Interviewer: The target is dihydroneopterin aldolase from Chitinophagaceae.

Target sequence: MLTVSLHGIKIYAKRGMYAQEQKIENRFEIDVDIMVPAIDTNEIPFVDYSIIRKVVAEMFEKPYDIIEHYIRDIHAGLKQQFPGSEKIKIGIRKMNPPMPGQVGYAQIVFEG

Starting binder: GPDEVVVIVLDEDGDIVDEETVDLGDEPPDADADIDPDEVIVVVVEGDRSVSQQIVRLQERQDGQLVHRFLFEDVVFAVLLRENGSVARVERLQ

This is the structural model for those sequences.
Amino acid sequence: MLTVSLHGIKIYAKRGMYAQEQKIENRFEIDVDIMVPAIDTNEIPFVDYSIIRKVVAEMFEKPYDIIEHYIRDIHAGLKQQFPGSEKIKIGIRKMNPPMPGQVGYAQIVFEG
Amino acid sequence: GPDEVVVIVLDEDGDIVDEETVDLGDEPPDADADIDPDEVIVVVVEGDRSVSQQIVRLQERQDGQLVHRFLFEDVVFAVLLRENGSVARVERLQ
């Protein structure tokens, strides 16, 4: 099993359920892990980490306000780029979310 | 009302250089979350980016002054309101 990861992807976007979130940028942090079968050490595939960053950035151009929609589209885009993958894990942290008191982030993780 | 947001602007040293109320009612975005009528969202910004967002409740001091209190980087601040509900000033309490 080979795992290819890109963690700590930072994206600023005017996204969220509250009205001020449509005018002031929130910071999002994304982690991606891609697990592919490694049958033989002589056949380990070349994996271009920049593809992960590109897919994530492209999906965040979409005007969703719900993090789950970004996870859905990022997963689909990554699966298309890495069709031999066995599992793709995506985490998205929304930093400084609006709620009572001070909260560092809210996070959703999907693995499938 | 529930569409009001208080924006607090910091400089690079962490000092407050401006405060303003943002009117979000002219052409509302696809936002669908509501807050209670006695609450506002206080947003602290550096440039165009939020560094804190808090839902805070209106309080009344013993002298009758209306305030919203919020915590930012372990410092308590007060948003002091005029009788008409507009922001008079922001004070550091601790």
């Amino acid at each position: 099993m080979l795992t290819v990861s890109l963690h700590g992807i930072k994206i600023y976007a005017k996204r969220g359920m509250y009205a001020q979130e449509q005018k002031i940028e929130n910071r999002f942090e994304i982690d991606v892990d891609i697990m592919v079968p490694a049958i033989d050490t002589n056949e380990i595939p070349f994996v271009d980490y920049s593809i992960i960053r590109k897919v994530v950035a492209e999906m965040f151009e979409k005007p969703y306000d719900i993090i789950e929609h970004y996870i859905r589209d990022i997963h689909a885009g990554l699966k298309q780029q890495f069709p031999g993958s066995e599992k793709i894990k995506i985490g998205i942290r929304k930093m400084n979310p609006p709620m009572p008191g001070q909260v560092g982030y809210a996070q959703i993780v999907f693995e499938g | 009302g529930p569409d009001e947001v208080v924006v607090i602007v910091l400089d690079e040293d962490g000092d407050i250089v401006d405060e303003e109320t943002v009117d979000l009612g002219d052409e509302p975005p696809d936002a669908d979350a509501d807050i209670d009528p006695d609450e506002v969202i206080v947003v602290v910004v550096e440039g165009d980016r939020s560094v804190s967002q808090q839902i805070v409740r209106l309080q009344e001091r013993q002298d009758g002054q209306l305030v919203h209190r919020f915590l930012f980087e372990d410092v308590v601040f007060a948003v002091l309101l005029r009788e008409n509900g507009s922001v008079a000033r922001v004070e550091r309490l601790q």

Designer: All structures and binding effects here are model predictions, so experiments might show something different.

Interviewer: The first mutant combines I41L and F72L. Binder Ile41, on strand 3, rests against target Tyr18 and Gln20, while Phe72, on strand 6, grazes target Gln102. Is it predicted to be a better binder, a worse one, or equivalent?

Designer: A far worse binder, with no reliable bound position. Leucine's different branching may fit poorly at position 41, but the two substitutions cannot be separated.

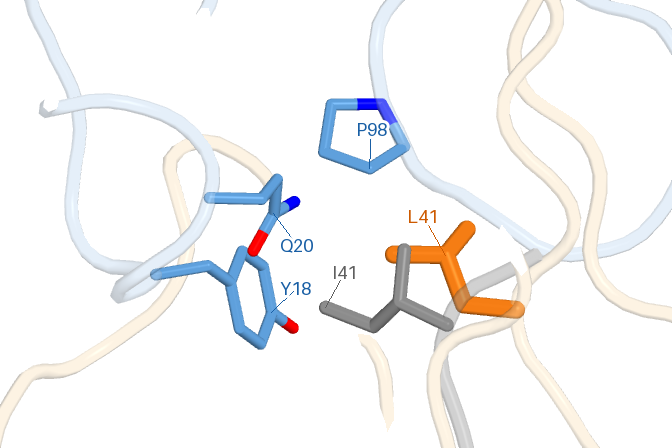
Binder substitution I41L, with the old side chain gray, the new one orange, and target Tyr18, Gln20 and Pro98 blue. In every panel, a dashed line is a polar contact in that particular model; the text counts only contacts that most of the models share.

Interviewer: Binder loop residue Asp34 brushes target Tyr18, and Gln54, on strand 4, lies against target Gly101 and Gln102. Does D34Q with Q54Y raise, lower or preserve predicted binding?

Designer: It lowers it greatly. No convincing complex emerges. Tyrosine may be too bulky beside that target loop, though the lost charge could also matter.

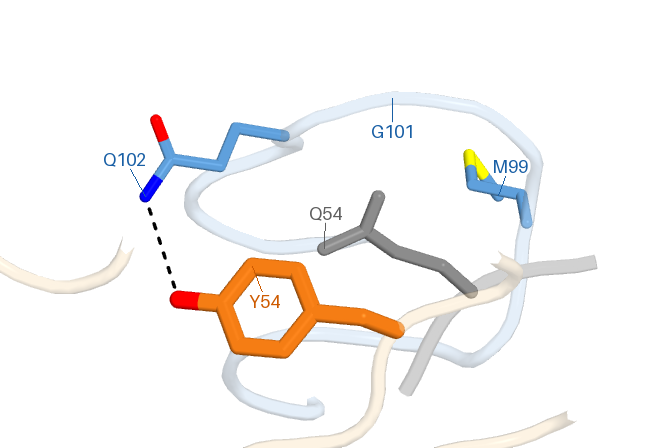
Binder substitution Q54Y beside target Met99, Gly101 and Gln102.

Interviewer: Binder Ser50, on strand 4, hydrogen-bonds to target Asn26 and the Glu25 backbone, while Leu71, on strand 6, just reaches target Gln102. Does the S50M, L71E mutant lose predicted affinity?

Designer: No, it gains predicted affinity and becomes the reference, the design that subsequent mutants build on. Met50 keeps the backbone pairing with target Glu25 and trades serine's other hydrogen bonds for packing against target Ile24, Asn26 and Asn96. The longer, nonpolar side chain plausibly buries more surface, although Glu71, still grazing target Gln102, may contribute.

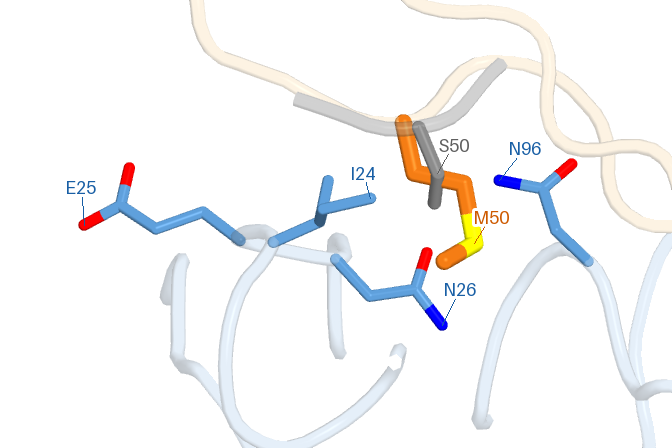
Binder substitution S50M among target Ile24, Glu25, Asn26 and Asn96.

Interviewer: Does I41V, shortening the binder side chain that meets target Tyr18 and Gln20, strengthen predicted binding?

Designer: No, predicted binding gets weaker. Val41 retains target Gln20 but loses Tyr18. The missing carbon probably supplies useful packing, which new contacts from binder strand 1 fail to replace.

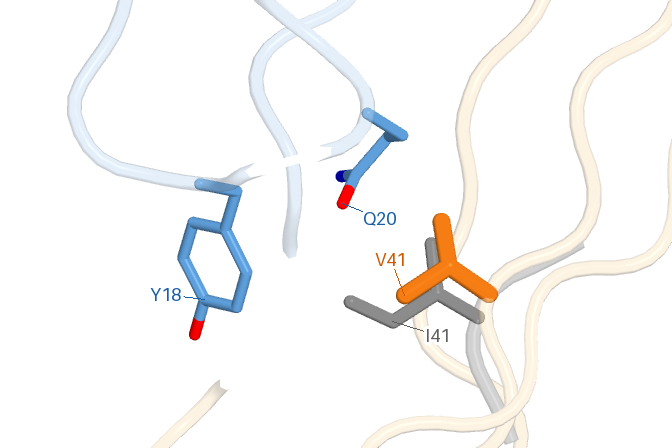
Binder substitution I41V beside target Tyr18 and Gln20.

Interviewer: Binder Ile8, on strand 1, has no stable target contact, and Ser52, on strand 4, skims target Asn96. Evaluate I8F with S52Q: better, worse or equivalent?

Designer: Worse, by prediction. The mutant has no dependable placement on the target, so contacts cannot explain the result.

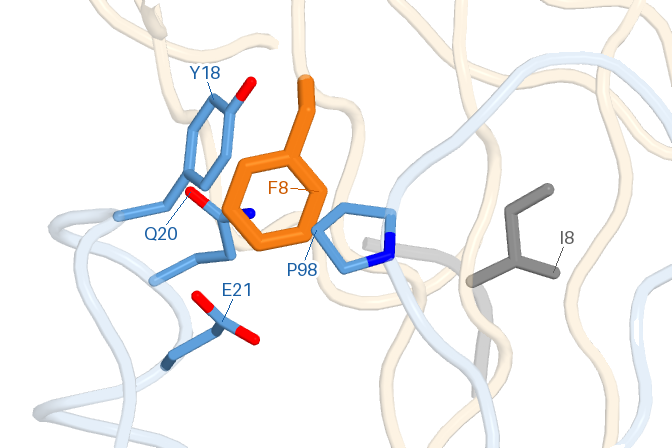
Binder substitution I8F, overlaid on the reference pose, near target Tyr18, Gln20, Glu21 and Pro98.

Interviewer: Now I8F comes with D18L, on binder strand 2. Neither original residue contacts the target steadily. Does this pair raise, lower or preserve modelled binding?

Designer: It raises it, and both substitutions enter the reference. Phe8 lies against target Gln20, Lys23 and Ile24, while Leu18 makes no lasting contact. Binder Val6 and Ile16 also gain packing, though Ile41 loses target Tyr18. The ring plausibly covers the nonpolar parts of those target side chains. This casts suspicion on S52Q in the previous mutant, but neither pair isolates I8F.

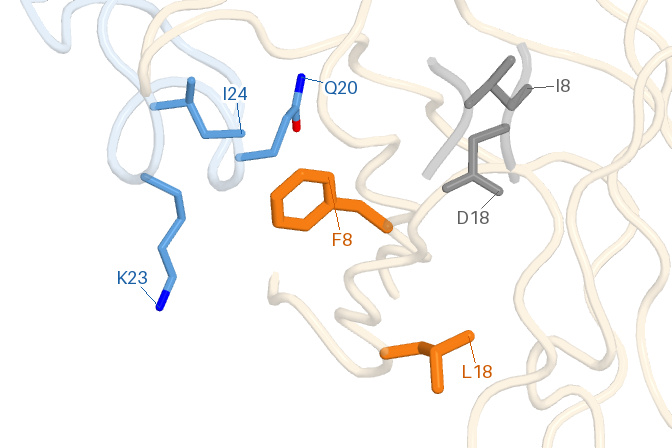
Binder substitutions I8F and D18L, with the earlier binder overlaid on the mutant's pose, and target Gln20, Lys23 and Ile24.

Interviewer: Binder His68, on strand 6, has no consistent partner on the target. Is the H68Y mutant expected to lose affinity?

Designer: No, it is expected to gain affinity, and H68Y joins the reference. Tyr68 has no steady target contact either, so the interface offers no explanation.

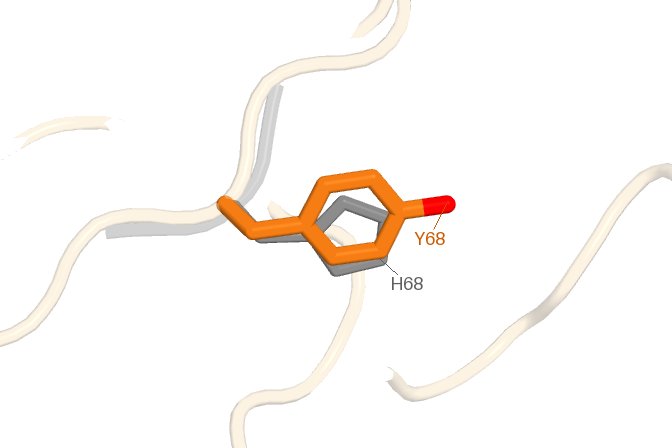
Binder substitution H68Y, with no target residue close enough to draw.

Interviewer: Binder Val43, on strand 3, sits against target Ile24, and Phe72 brushes target Gln102. Does V43F with F72N strengthen computed binding?

Designer: No, computed binding gets much weaker. Phe43 reaches target Gln20 as well as Ile24, and Asn72 hydrogen-bonds to target Gln102. However, binder Val45 loses target Ile24, and binder Arg49 loses its salt bridge to target Glu25. The ring may push its neighbours out of position, so new contacts need not mean a better fit.

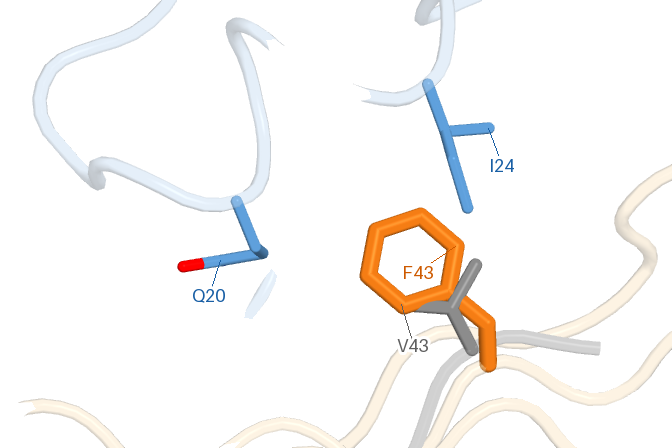
Binder substitution V43F beside target Gln20 and Ile24.

Interviewer: Binder loop residue Ile16 meets Ala19 and Lys23 on a target helix. Ile55, on binder strand 4, covers target Pro98, Met99 and Pro100 and pairs with the Met99 backbone. Is I16V with I55K predicted to be better, worse or equivalent?

Designer: Far worse. Val16 only grazes target Ala19 and Gln20. Lys55 keeps the old contacts and adds packing and a hydrogen bond to target Tyr18. Placing a charge against this nonpolar patch may be costly, as may the reduced packing at position 16.

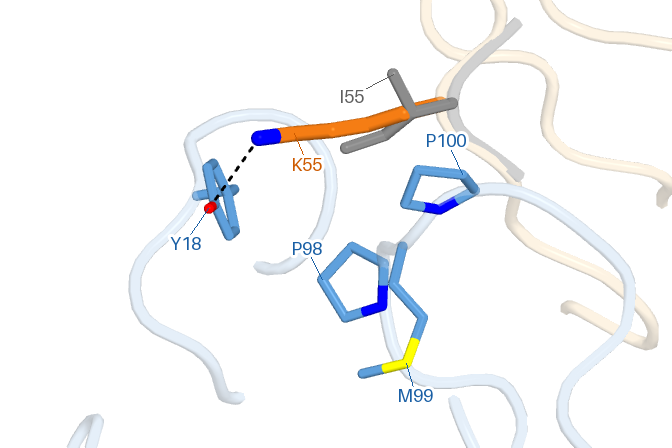
Binder substitution I55K near target Tyr18, Pro98, Met99 and Pro100.

Interviewer: Binder Leu10, on strand 1, lightly touches target Tyr18, Ala19 and Gln20. Does L10F raise, lower or preserve predicted binding?

Designer: It lowers it sharply, even though Phe10 settles against target Gln20. The contacts don't explain the drop, but the rigid ring may be hard to accommodate.

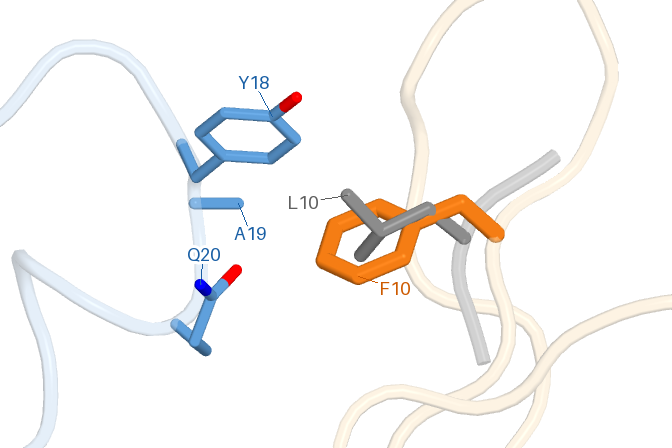
Binder substitution L10F beside target Tyr18, Ala19 and Gln20.

Interviewer: F72D puts a charge where binder Phe72 skims target Gln102. Does this mutant lose modelled affinity?

Designer: No, modelled affinity is roughly preserved, and the reference keeps Phe72. Asp72 makes the same marginal contact. Tolerance of so large a change suggests that the earlier pairs involving position 72 suffer mainly from their other substitution.

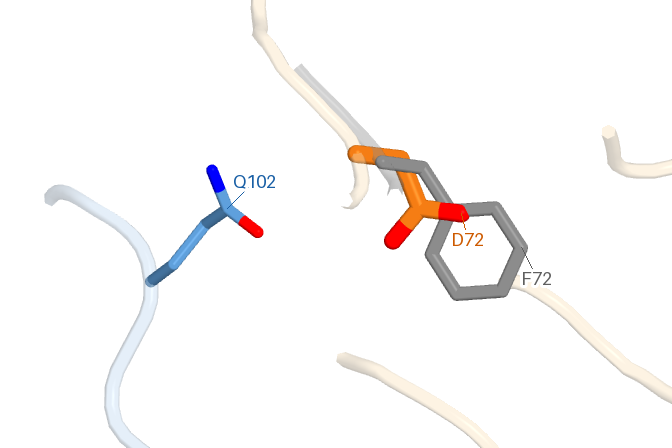
Binder substitution F72D near target Gln102.

Interviewer: Binder Gln53, on strand 4, hydrogen-bonds to target Gln20 and the Asn96 backbone, and nestles against target Asn96 and Pro98. Does Q53L strengthen predicted binding?

Designer: No, predicted binding gets far weaker. Leu53 keeps only target Pro98. Glutamine's amide can both donate and accept hydrogen bonds, apparently tying two stretches of the target together, while leucine's side chain can do neither.

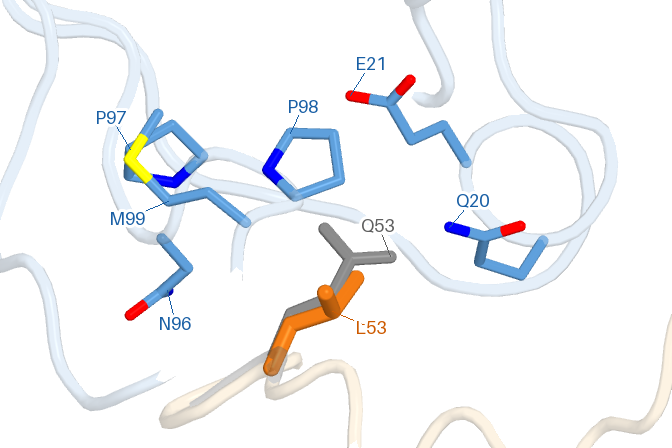
Binder substitution Q53L among target Gln20, Glu21, Asn96 and Pro98.

Interviewer: Binder Val6, on strand 1, leans on target Ile24, while Phe72 just reaches target Gln102. Evaluate V6H with F72L: better, worse or equivalent?

Designer: A worse binder, in the prediction. Both new residues keep the same contacts, leaving the cause uncertain. Polar histidine may be a poorer partner for target Ile24.

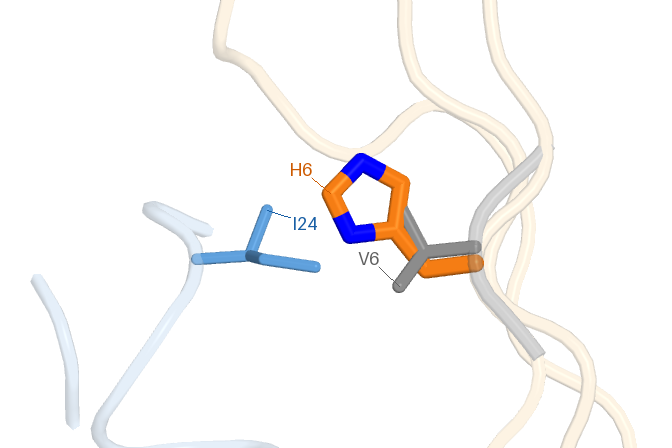
Binder substitution V6H beside target Ile24.

Interviewer: Binder Leu10 grazes target Tyr18 through Gln20, and Val45, on strand 3, contacts target Ile24. Does L10F with V45L raise, lower or preserve computed binding?

Designer: It lowers it greatly. Phe10 meets target Ala19 and Gln20, but Leu45 loses steady contact, and binder Met50 loses its backbone pairing with target Glu25. L10F already does badly alone, so the share due to V45L is unclear.

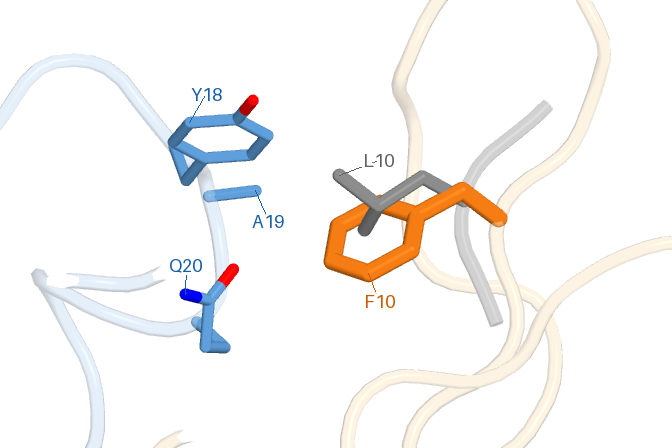
Binder substitution L10F near target Tyr18, Ala19 and Gln20.

Interviewer: Binder Ser52 and Phe72 make glancing contact with target Asn96 and Gln102, respectively. Does the S52P, F72M mutant lose predicted affinity?

Designer: Yes, the predicted loss is large, and no trustworthy bound arrangement appears. Proline restricts the backbone and lacks an amide hydrogen, so it may distort strand 4, which carries much of the interface.

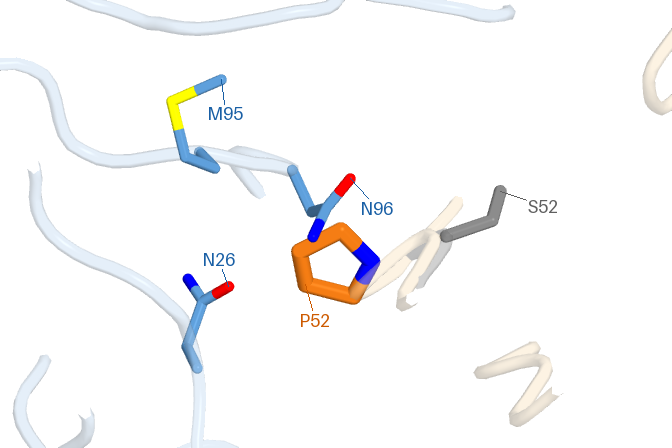
Binder substitution S52P, overlaid on the reference pose, near target Asn26, Met95 and Asn96.

Interviewer: Binder Leu10 brushes target Tyr18 through Gln20, and Gln54 rests on target Gly101 and Gln102. Does L10V with Q54F strengthen modelled binding?

Designer: No, modelled binding gets much weaker. Val10 only skims target Gln20. Phe54 keeps its partners, but binder Gln53 loses its packing against target Asn96. Both mutants with an aromatic residue at position 54 fare badly, suggesting a poor fit, though each carries another substitution.

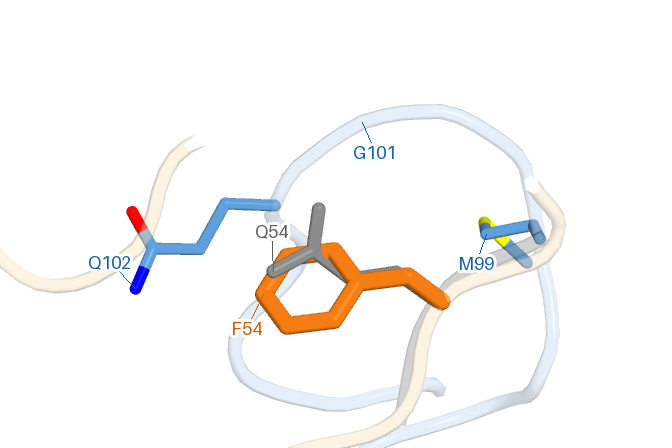
Binder substitution Q54F beside target Met99, Gly101 and Gln102.

Interviewer: Binder Ile16 contacts target Ala19 and Lys23, and Glu71 grazes target Gln102. Is I16L with E71Y predicted to be better, worse or equivalent?

Designer: About equivalent, so the reference stands. Leu16 keeps both partners and adds target Gln20, while Tyr71 lies more fully against target Gln102. Leucine probably does isoleucine's job, and the extra contact brings no evident benefit.

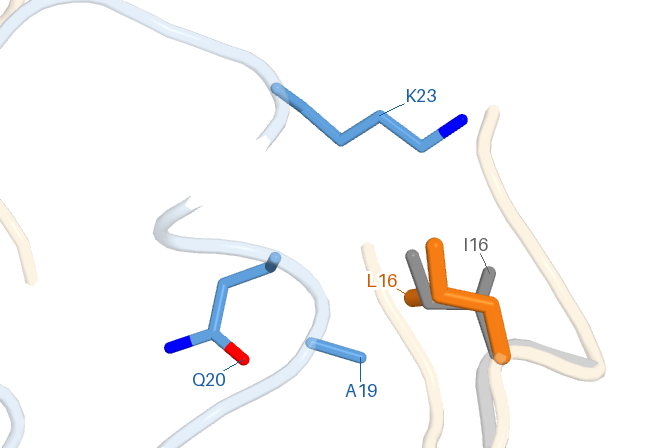
Binder substitution I16L beside target Ala19, Gln20 and Lys23.

Interviewer: Binder Arg49, on strand 4, lies against target Tyr12 and forms a salt bridge with target Glu25. Binder Leu10 skims target Tyr18 through Gln20. Does L10S with R49L raise, lower or preserve predicted binding?

Designer: It lowers it steeply. Ser10 has no stable contact, and Leu49 touches target Tyr12, Glu25 and Asn26 but cannot pair with the acid's charge. Either loss could be responsible.

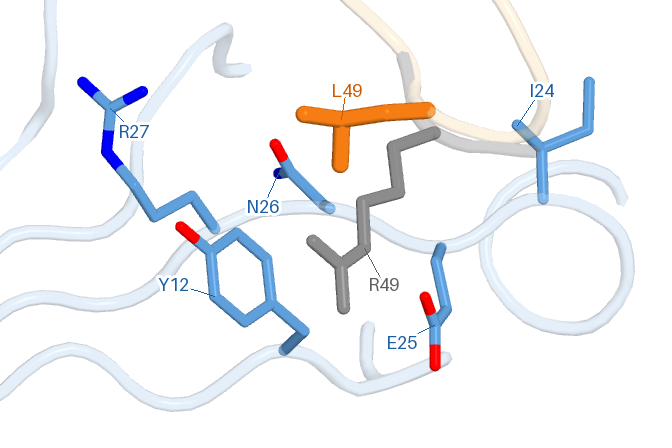
Binder substitution R49L near target Tyr12, Glu25 and Asn26.

Interviewer: Which design is best overall?

Designer: The reference carrying I8F, D18L, S50M, H68Y and L71E. It is predicted to bind far better than the starting binder, with a confidently modelled interface.

Final binder: GPDEVVVFVLDEDGDIVLEETVDLGDEPPDADADIDPDEVIVVVVEGDRMVSQQIVRLQERQDGQLVYRFEFEDVVFAVLLRENGSVARVERLQ

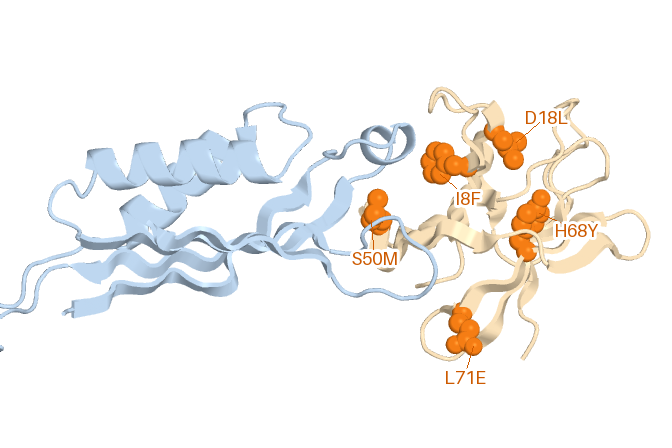
The whole final complex, with the target pale blue, the binder pale orange, and side chains that differ from the start as orange spheres.

Interviewer: What does this target want from a binder?

Designer: The predictions favor a strand 4 that pairs with the backbones of target Glu25 and Met99. The clearest side-chain need is binder Gln53, whose amide bridges target Gln20 and Asn96. Around it, the favored binder has positive Arg49 beside target Glu25, flexible Met50 across target Ile24, Asn26 and Asn96, and nonpolar Ile55 on target Pro98 through Pro100.

They also favor hydrophobic cover over target Ala19, Gln20, Lys23 and Ile24, supplied by binder Val6, Phe8, Ile16, Ile41, Val43 and Val45, with binder Glu19 pairing with the charge of target Lys23. Binder Tyr68 helps for reasons the contacts leave open, while positions 71 and 72 appear tolerant.

On the binder, the predictions argue directly against leucine at 53, valine at 41 and phenylalanine at 10. Paired substitutions suggest, less firmly, avoiding rings at 43 and 54, histidine at 6, lysine at 55, glutamine or proline at 52, and loss of the charge at 49.